The target was sulfite reductase from Alphaproteobacteria.

Target sequence: MTRRYTPKVVTANRLLAGDAVWLTEDDTWSTDMAEAELIEDEAHAQMRLLHAQSRPHEVVGAYLTDAAPGHDGPRPVHFREEFRTRGPSNRFHGKQAEG

Starting nanobody, numbered sequentially along its chain: DVQLVESGGGLVQPGGSLRLSCAASGRTISDDIVGWFRQAPGKAREFVVAISENGRTHDAVSLEGRFTISRDNAKNTVYLQINSLRPEDTAVYYCASGRASRGSRSRIPNGVDYWGQGTLVTVSS

Modelled complex:
């Protein structure tokens, strides 16, 4: 395909815990980006985003972001997204996350 | 045998409106996410708007809200209302559908399972 589409993952933050999560192909939210569904087609990506946005009780702020295939699963390609994978994904109270 | 058939395209003057239909057969699409895409001559296909199985919609911001999707599950049909048509809206318009969710054992990519053949919209000055 000659299109310049970059593969995407759907990511969001959990409503209560606030940690970064990624939508898996099983329609679950994982704190491990390597478990994310890597979406290699724009039409599929837009459909998956709308699916995620239709589930407001679990997460907030669902969006598509670029990702690349990696040895163990999708990897971030943007600096800001890489930081999200490295945060204290387990809790706010153990860290000055707002800083 | 699943088919999505778009209709309602045609020649229209700038500022006009059209309503496109996407009628499905061979499969009930009430539990699907359905989207509209378009492809102008010489350009890549682009996203226009989609509607989820529960009625939530998401549209391309660049289209400034001129495109409204709706669904009639009793007719197994999805509609695209296009208002304030502009010459740059000239394109073949496609509908696409896919199940909103799949089981954990599926290795088939989620999102789009079926595409229609397209209907041509021409906006001429």
């Amino acid at each position: 395909m000659t299109r310049r589409y970059t593969p995407k993952v759907v990511t969001a933050n959990r409503l209560l815990a606030g940690d970064a999560v990624w939508l898996t192909e099983d329609d679950t939210w994982s704190t491990d980006m390597a478990e994310a569904e890597l979406i290699e087609d724009e039409a599929h990506a837009q459909m998956r985003l709308l699916h995620a946005q239709s589930r407001p009780h679990e997460v907030v702020g669902a969006y598509l972001t670029d990702a690349a295939p990696g040895h163990d699963g999708p990897r971030p390609v943007h600096f800001r997204e890489e930081f999200r994978t490295r945060g204290p994904s387990n809790r706010f109270h153990g860290k000055q996350a707002e800083g | 045998d699943v088919q999505l058939v778009e209709s309602g395209g045609g020649l229209v003057q700038p500022g006009g409106s059209l309503r496109l239909s996407c009628a499905a057969s061979g499969r009930t699409i009430s539990d699907d996410i359905v989207g509209w895409f378009r492809q102008a001559p010489g350009k890549a296909r682009e996203f226009v708007v989609a509607i989820s199985e529960n009625g939530r919609t998401h549209d391309a911001v660049s289209l400034e809200g001129r495109f409204t999707i709706s669904r009639d599950n009793a007719k197994n049909t999805v509609y695209l209302q296009i208002n304030s048509l502009r010459p740059e809206d000239t394109a073949v318009y496609y509908c696409a559908s896919g199940r909103a969710s799949r089981g954990s054992r599926s290795r088939i990519p989620n999102g789009v399972d079926y595409w229609g053949q397209g209907t041509l919209v021409t906006v001429s000055s």

All structures and binding outcomes here were predicted from models of the two proteins together, and none was measured.

The first variant combined R56K and N110Y. In the binder's CDR2, Arg56 had hydrogen-bonded to the backbone of target Gln53 and rested on Ser54. In CDR3, Asn110 had made a backbone hydrogen bond to target His44 and packed against Arg48. The variant ranked about level with the parent sequence, the best design so far, and was set aside. Lys56 lay against target Leu50, Gln53 and Ser54, while Tyr110 only grazed His44. Both hydrogen bonds were gone, so either they mattered little or the lysine's packing compensated.

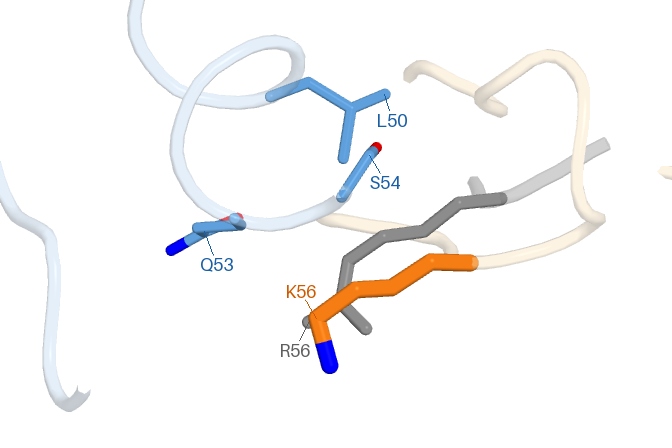
R56K beside target Leu50, Gln53 and Ser54, with the old side chain gray, the new one orange and the target blue. Here and below, any dashes link polar atoms that lie close in one sampled model; some don't hold up in repeat predictions, and the text doesn't count them.

Next came R56Y, at the same arginine, with A100G in CDR3, where the alanine's backbone had bonded to target His51. This pair ranked better and became the parent sequence. Tyr56 packed on target Ser54 and Pro56, while Gly100 had no steady contact. Binder Glu53 gained a salt bridge to target Arg55, and binder Arg107 lost one to Glu25. Aromatic rings pack well against proline, which may explain the gain, though neither swap was tested alone.

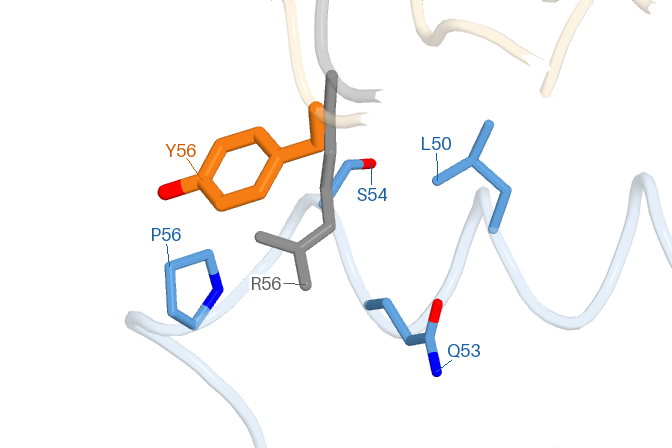
R56Y with target Leu50, Gln53, Ser54 and Pro56.

S52T and T57V changed CDR2 residues facing target Leu50, which Ser52 had packed against and Thr57 had only brushed. The variant ranked far worse, and no reliable complex was predicted. One possibility was that threonine's extra methyl group crowded a snug site against the target's helix.

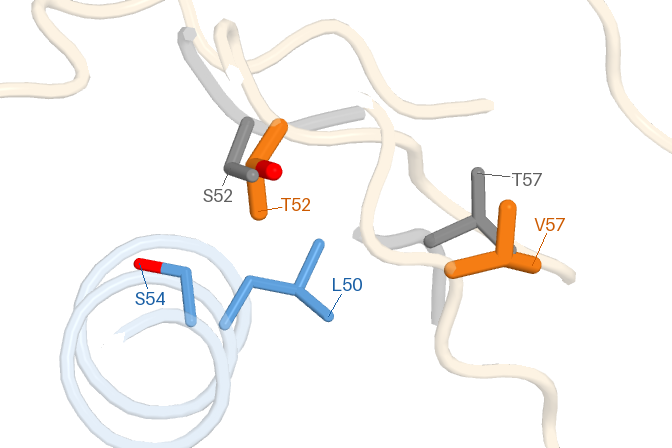
S52T and T57V near target Leu50 and Ser54.

I33S replaced a CDR1 isoleucine that had lain on target Met47, Leu50 and His51, while R105K replaced a CDR3 arginine salt-bridged to target Asp26. The ranking hardly moved, and the parent sequence stayed. Ser33 just reached target Met47 and Leu50, Lys105 skimmed Glu25 and Asp26, and binder Val112 lost its packing on Met47. The contacts did not explain why these losses cost so little.

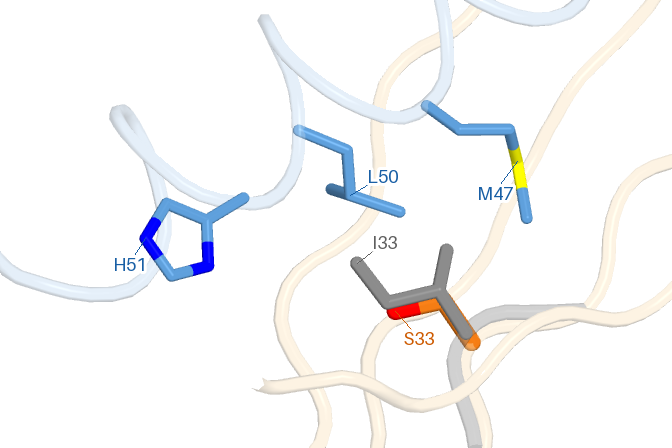
I33S with target Met47, Leu50 and His51.

I33V shortened the same isoleucine, and E53Q neutralized the CDR2 glutamate paired with target Arg55. Together they ranked far worse, leaving the binder without a dependable placement. Since position 33 had tolerated serine, the lost charge was the likelier cause.

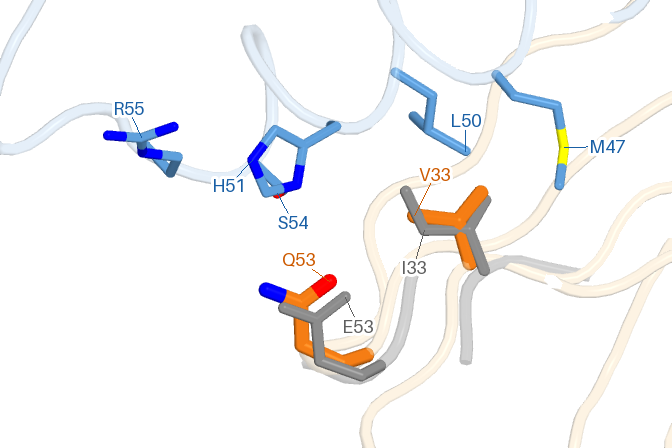
I33V and E53Q among target Met47, Leu50, His51, Ser54 and Arg55.

Another variant joined E53W, at that salt bridge, to G35F, at a CDR1 glycine in faint contact with target Met47. It ranked far worse, and its binding geometry was uncertain. Tryptophan could not replace the charge, and either large ring may have lacked room.

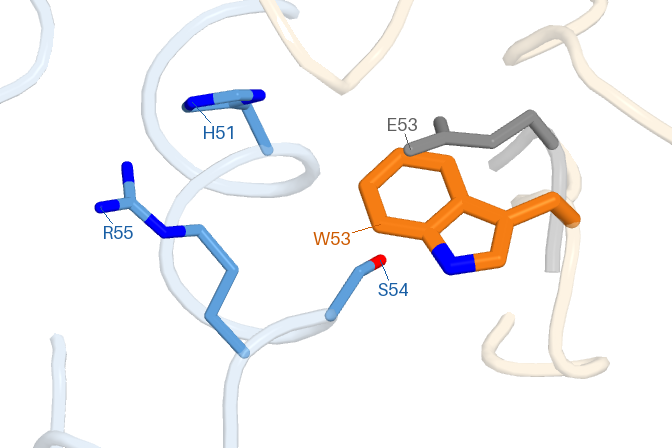
E53W near target His51, Ser54 and Arg55.

E53D, H58T and P109T were tried together. Besides the Glu53 salt bridge, they involved His58 in CDR2, which had hydrogen-bonded to target Gln46 and packed on Leu49, and Pro109 in CDR3, which had grazed target His44. The result ranked worse. Asp53 kept the bridge, Thr58 packed on target Leu50 instead, Thr109 made no lasting contact, and binder Asn110 settled against target His44. With the charge preserved, the smaller residue at 58 was a plausible cause.

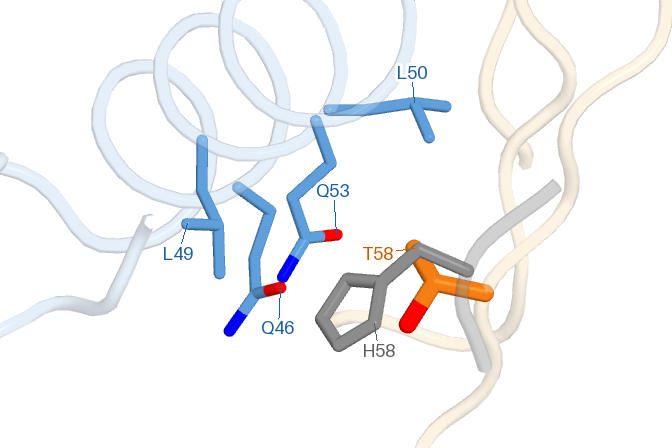
H58T with target Gln46, Leu49, Leu50 and Gln53.

S52Y put a ring where the binder's serine had met target Leu50, and P109Q replaced the proline beside target His44. This variant ranked far worse and yielded no trustworthy complex. If threonine had been too large for position 52, tyrosine would have fitted even less well.

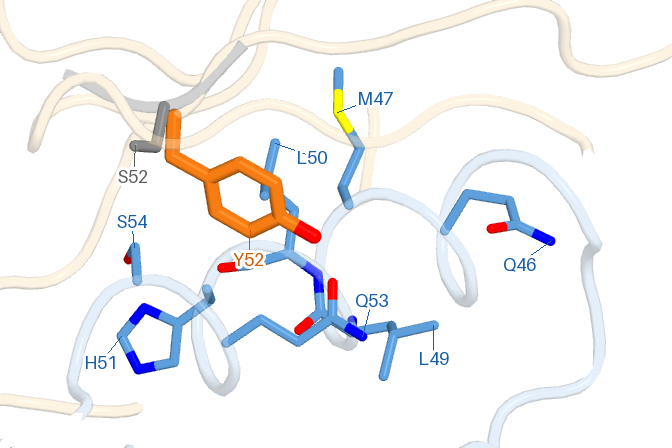
S52Y overlaid on the parent sequence's pose, near target Met47, Leu50, His51 and Ser54.

S52T returned at the Leu50 contact, now with G98S, at a CDR3 glycine that had lightly touched target Met47. The pair ranked far worse, with no convincing placement. The two threonine variants had different partner swaps, which strengthened the suspicion about position 52.

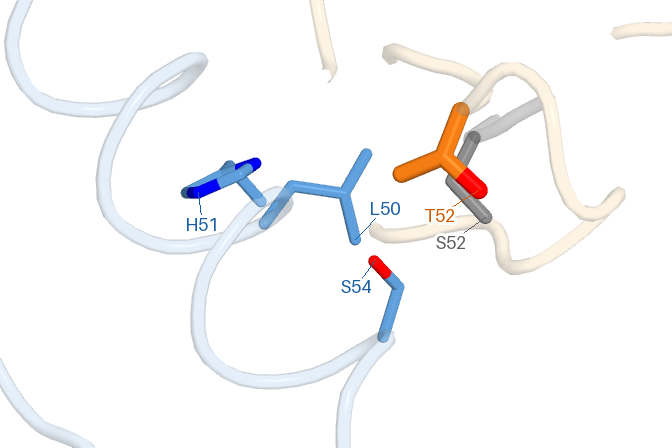
S52T beside target Leu50, His51 and Ser54.

N54D and Y56V altered CDR2, where Asn54 had hydrogen-bonded to the backbone of target Ser54, and Tyr56 had covered target Ser54 and Pro56. A far worse ranking followed, and the complex could not be modeled with confidence. Aspartate lacks asparagine's amide donor, and valine has less reach than tyrosine, arginine or lysine, so either swap could have been responsible.

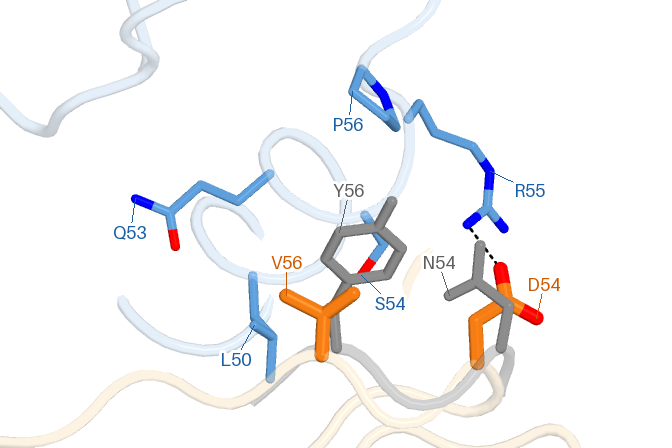
Y56V and N54D near target Gln53, Ser54, Arg55 and Pro56.

A50V enlarged a CDR2 alanine at the edge of target Leu50, while E53M replaced the binder's partner for target Arg55. The variant ranked worse. Val50 did pack on the leucine, but Met53 found no steady contact, and the binder also lost the Asn54 hydrogen bond and the Tyr56 contact with target Pro56. The salt bridge may have helped hold this loop in place.

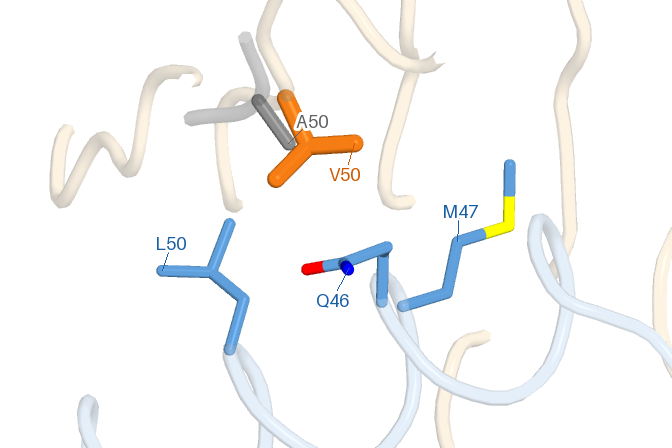
A50V with target Gln46, Met47 and Leu50.

I51F changed a CDR2 residue that had brushed target Leu50, and H58S removed the histidine lying by target Gln46 and Leu49. The pair ranked worse. The binder shifted, and its Gly100 gained a backbone hydrogen bond to target His51. Phe51 still only brushed Leu50, and Ser58 made just glancing contact with target Leu50, Arg91, Phe92 and His93. Like threonine, serine may have been too small to cover Leu49.

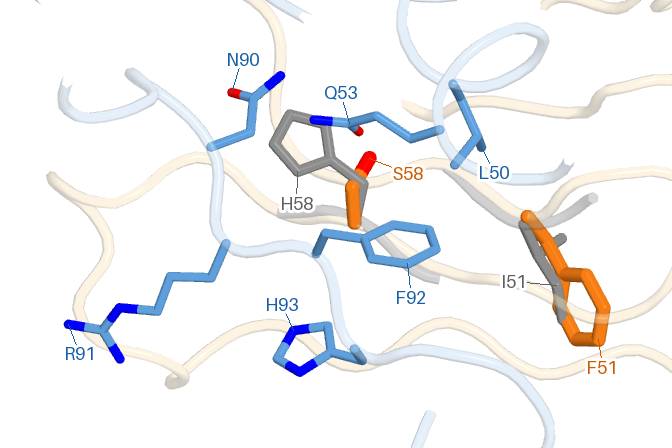
H58S and I51F near target Leu50, Arg91, Phe92 and His93, with the old binder overlaid on the new pose.

S52Y was then paired with G98I, at the binder's serine against target Leu50 and its glycine near target Met47. They ranked far worse, and no credible pose emerged. Both swaps added bulk facing the helix, so crowding was a reasonable guess.

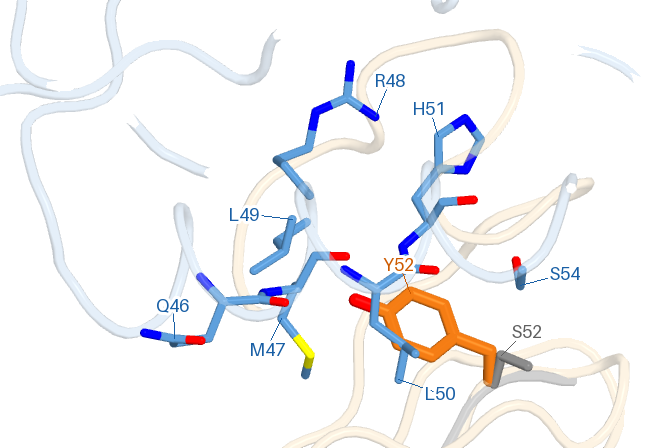
S52Y overlaid on the parent sequence's pose, near target Met47, Leu50, His51 and Ser54.

I51V trimmed the isoleucine near target Leu50, and S104K replaced a CDR3 serine that had skimmed target Glu25 and Asp26. The variant ranked much like the parent sequence and was not kept. Val51 stayed in slight contact, and binder Gly100 gained a backbone hydrogen bond to target Arg48. Lys104 only grazed Asp26, so the added charge, lacking a salt bridge, apparently offered little.

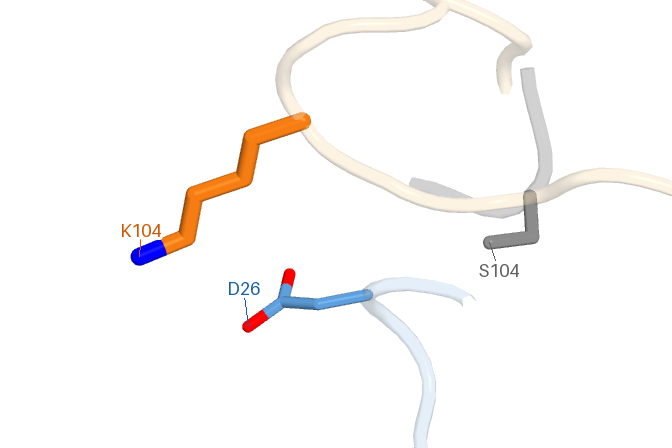
S104K near target Asp26, with the old binder overlaid on the new pose.

I108G and N110S both lay in CDR3. Ile108 had made no steady contact, and Asn110 had packed on target Asp41 in this parent sequence. The variant ranked better and was carried forward. Gly108 stayed clear of the target, while Ser110 hydrogen-bonded to target Glu37 and, through its backbone, to His44. A hydroxyl suits a carboxylate, and glycine may have let the loop settle, but their contributions could not be separated.

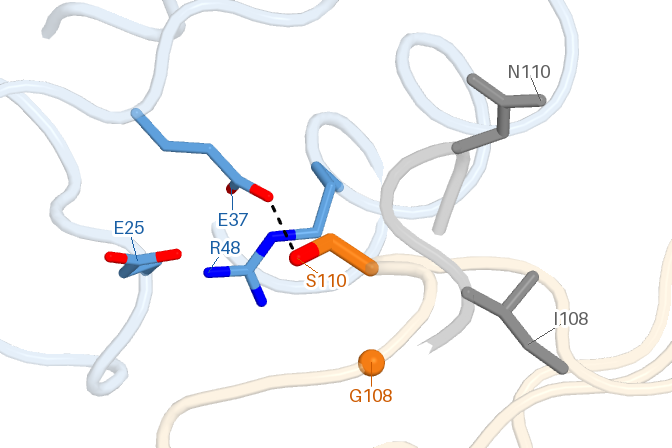
N110S and I108G near target Glu25, Glu37 and Arg48, with the old binder overlaid on the new pose.

S52T, N54T and G111H followed. Ser52 had rested on target Leu50, Asn54 had bonded to the backbone of target Ser54, and Gly111 in CDR3 had lightly touched target His44, Met47 and Arg48. This variant ranked far worse, without a reliable pose. Thr52 was already suspect, though a lost amide or a crowded histidine could also have contributed.

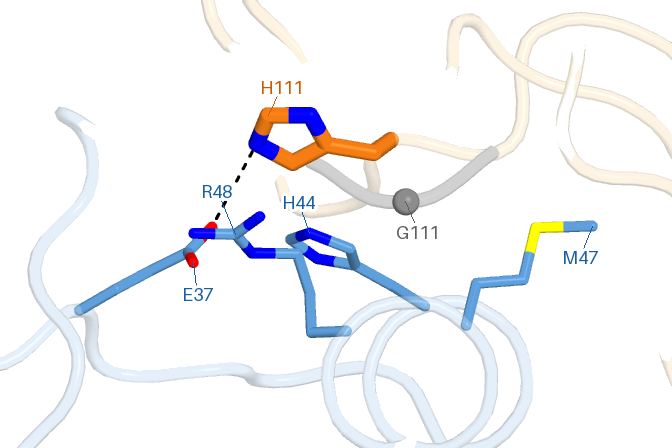
G111H among target Glu37, His44, Met47 and Arg48.

H58L replaced the binder's histidine at target Gln46 and Leu49. With it came R99K and P109G in CDR3, where the arginine had made no steady contact and the proline had grazed target His44. The combination ranked better and became the parent sequence. Leu58 gave up the hydrogen bond but packed on both target Leu49 and Leu50, while Lys99 and Gly109 had no stable contacts. Covering both leucines with a nonpolar side chain probably helped, although the CDR3 swaps may have acted through loop shape.

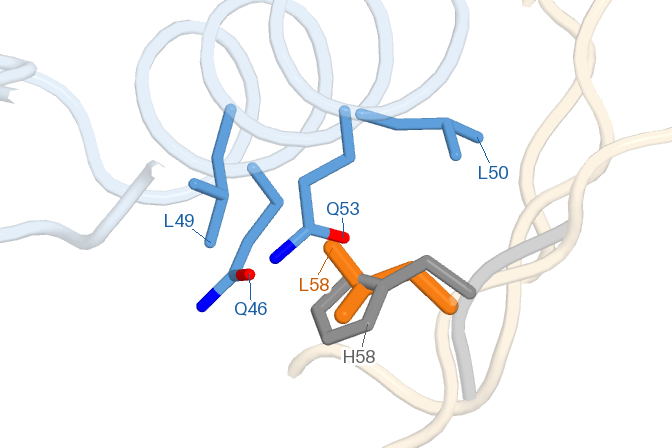
H58L with target Gln46, Leu49, Leu50 and Gln53.

That variant was the best overall. Carrying R56Y, H58L, R99K, A100G, I108G, P109G and N110S, it ranked far better than the start and had a confidently predicted interface.

Final sequence: DVQLVESGGGLVQPGGSLRLSCAASGRTISDDIVGWFRQAPGKAREFVVAISENGYTLDAVSLEGRFTISRDNAKNTVYLQINSLRPEDTAVYYCASGKGSRGSRSRGGSGVDYWGQGTLVTVSS

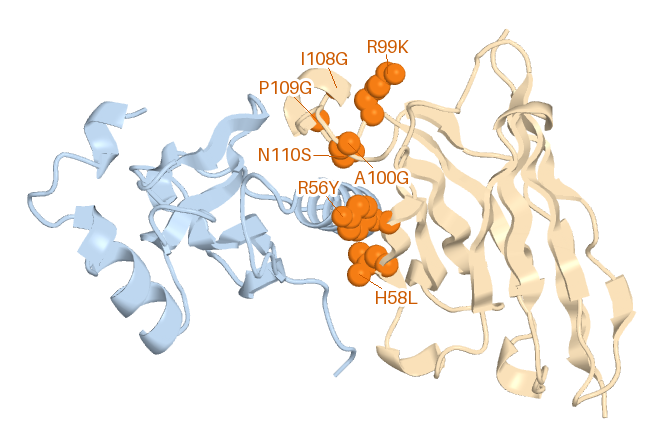
The whole final complex, with the target pale blue, the binder pale orange and side chains differing from the start as orange spheres.

The predictions favored a binder that covered the target's helix from Ala43 to Ser54 with mostly nonpolar side chains. Framework Phe37 and Trp115 lay on target Ala43, and Phe47 on target Gln46. Binder Val112 and Ile33 shared target Met47, although position 33 tolerated serine. In CDR2, the preferred arrangement was a small serine at 52, an asparagine at 54 bonding to the target's backbone, a tyrosine at 56 against target Pro56, and a leucine at 58 across target Leu49 and Leu50. Glutamate at 53 was worth keeping, even though its salt bridge was not among the final contacts.

In CDR3, the predictions favored small residues and hydrogen bonds. In the final model, binder Gly100 and Ser101 made backbone bonds to target Arg48, Ser104 bonded to target Glu37 and His44, and Gly111 made a backbone bond to His44, while the earlier Ser110 bonds no longer featured. The swaps to avoid were larger residues at binder position 52, neutral ones at 53 and small polar ones at 58. Added bulk at glycines 35, 98 and 111 also looked risky, though each was tested only alongside another suspect swap.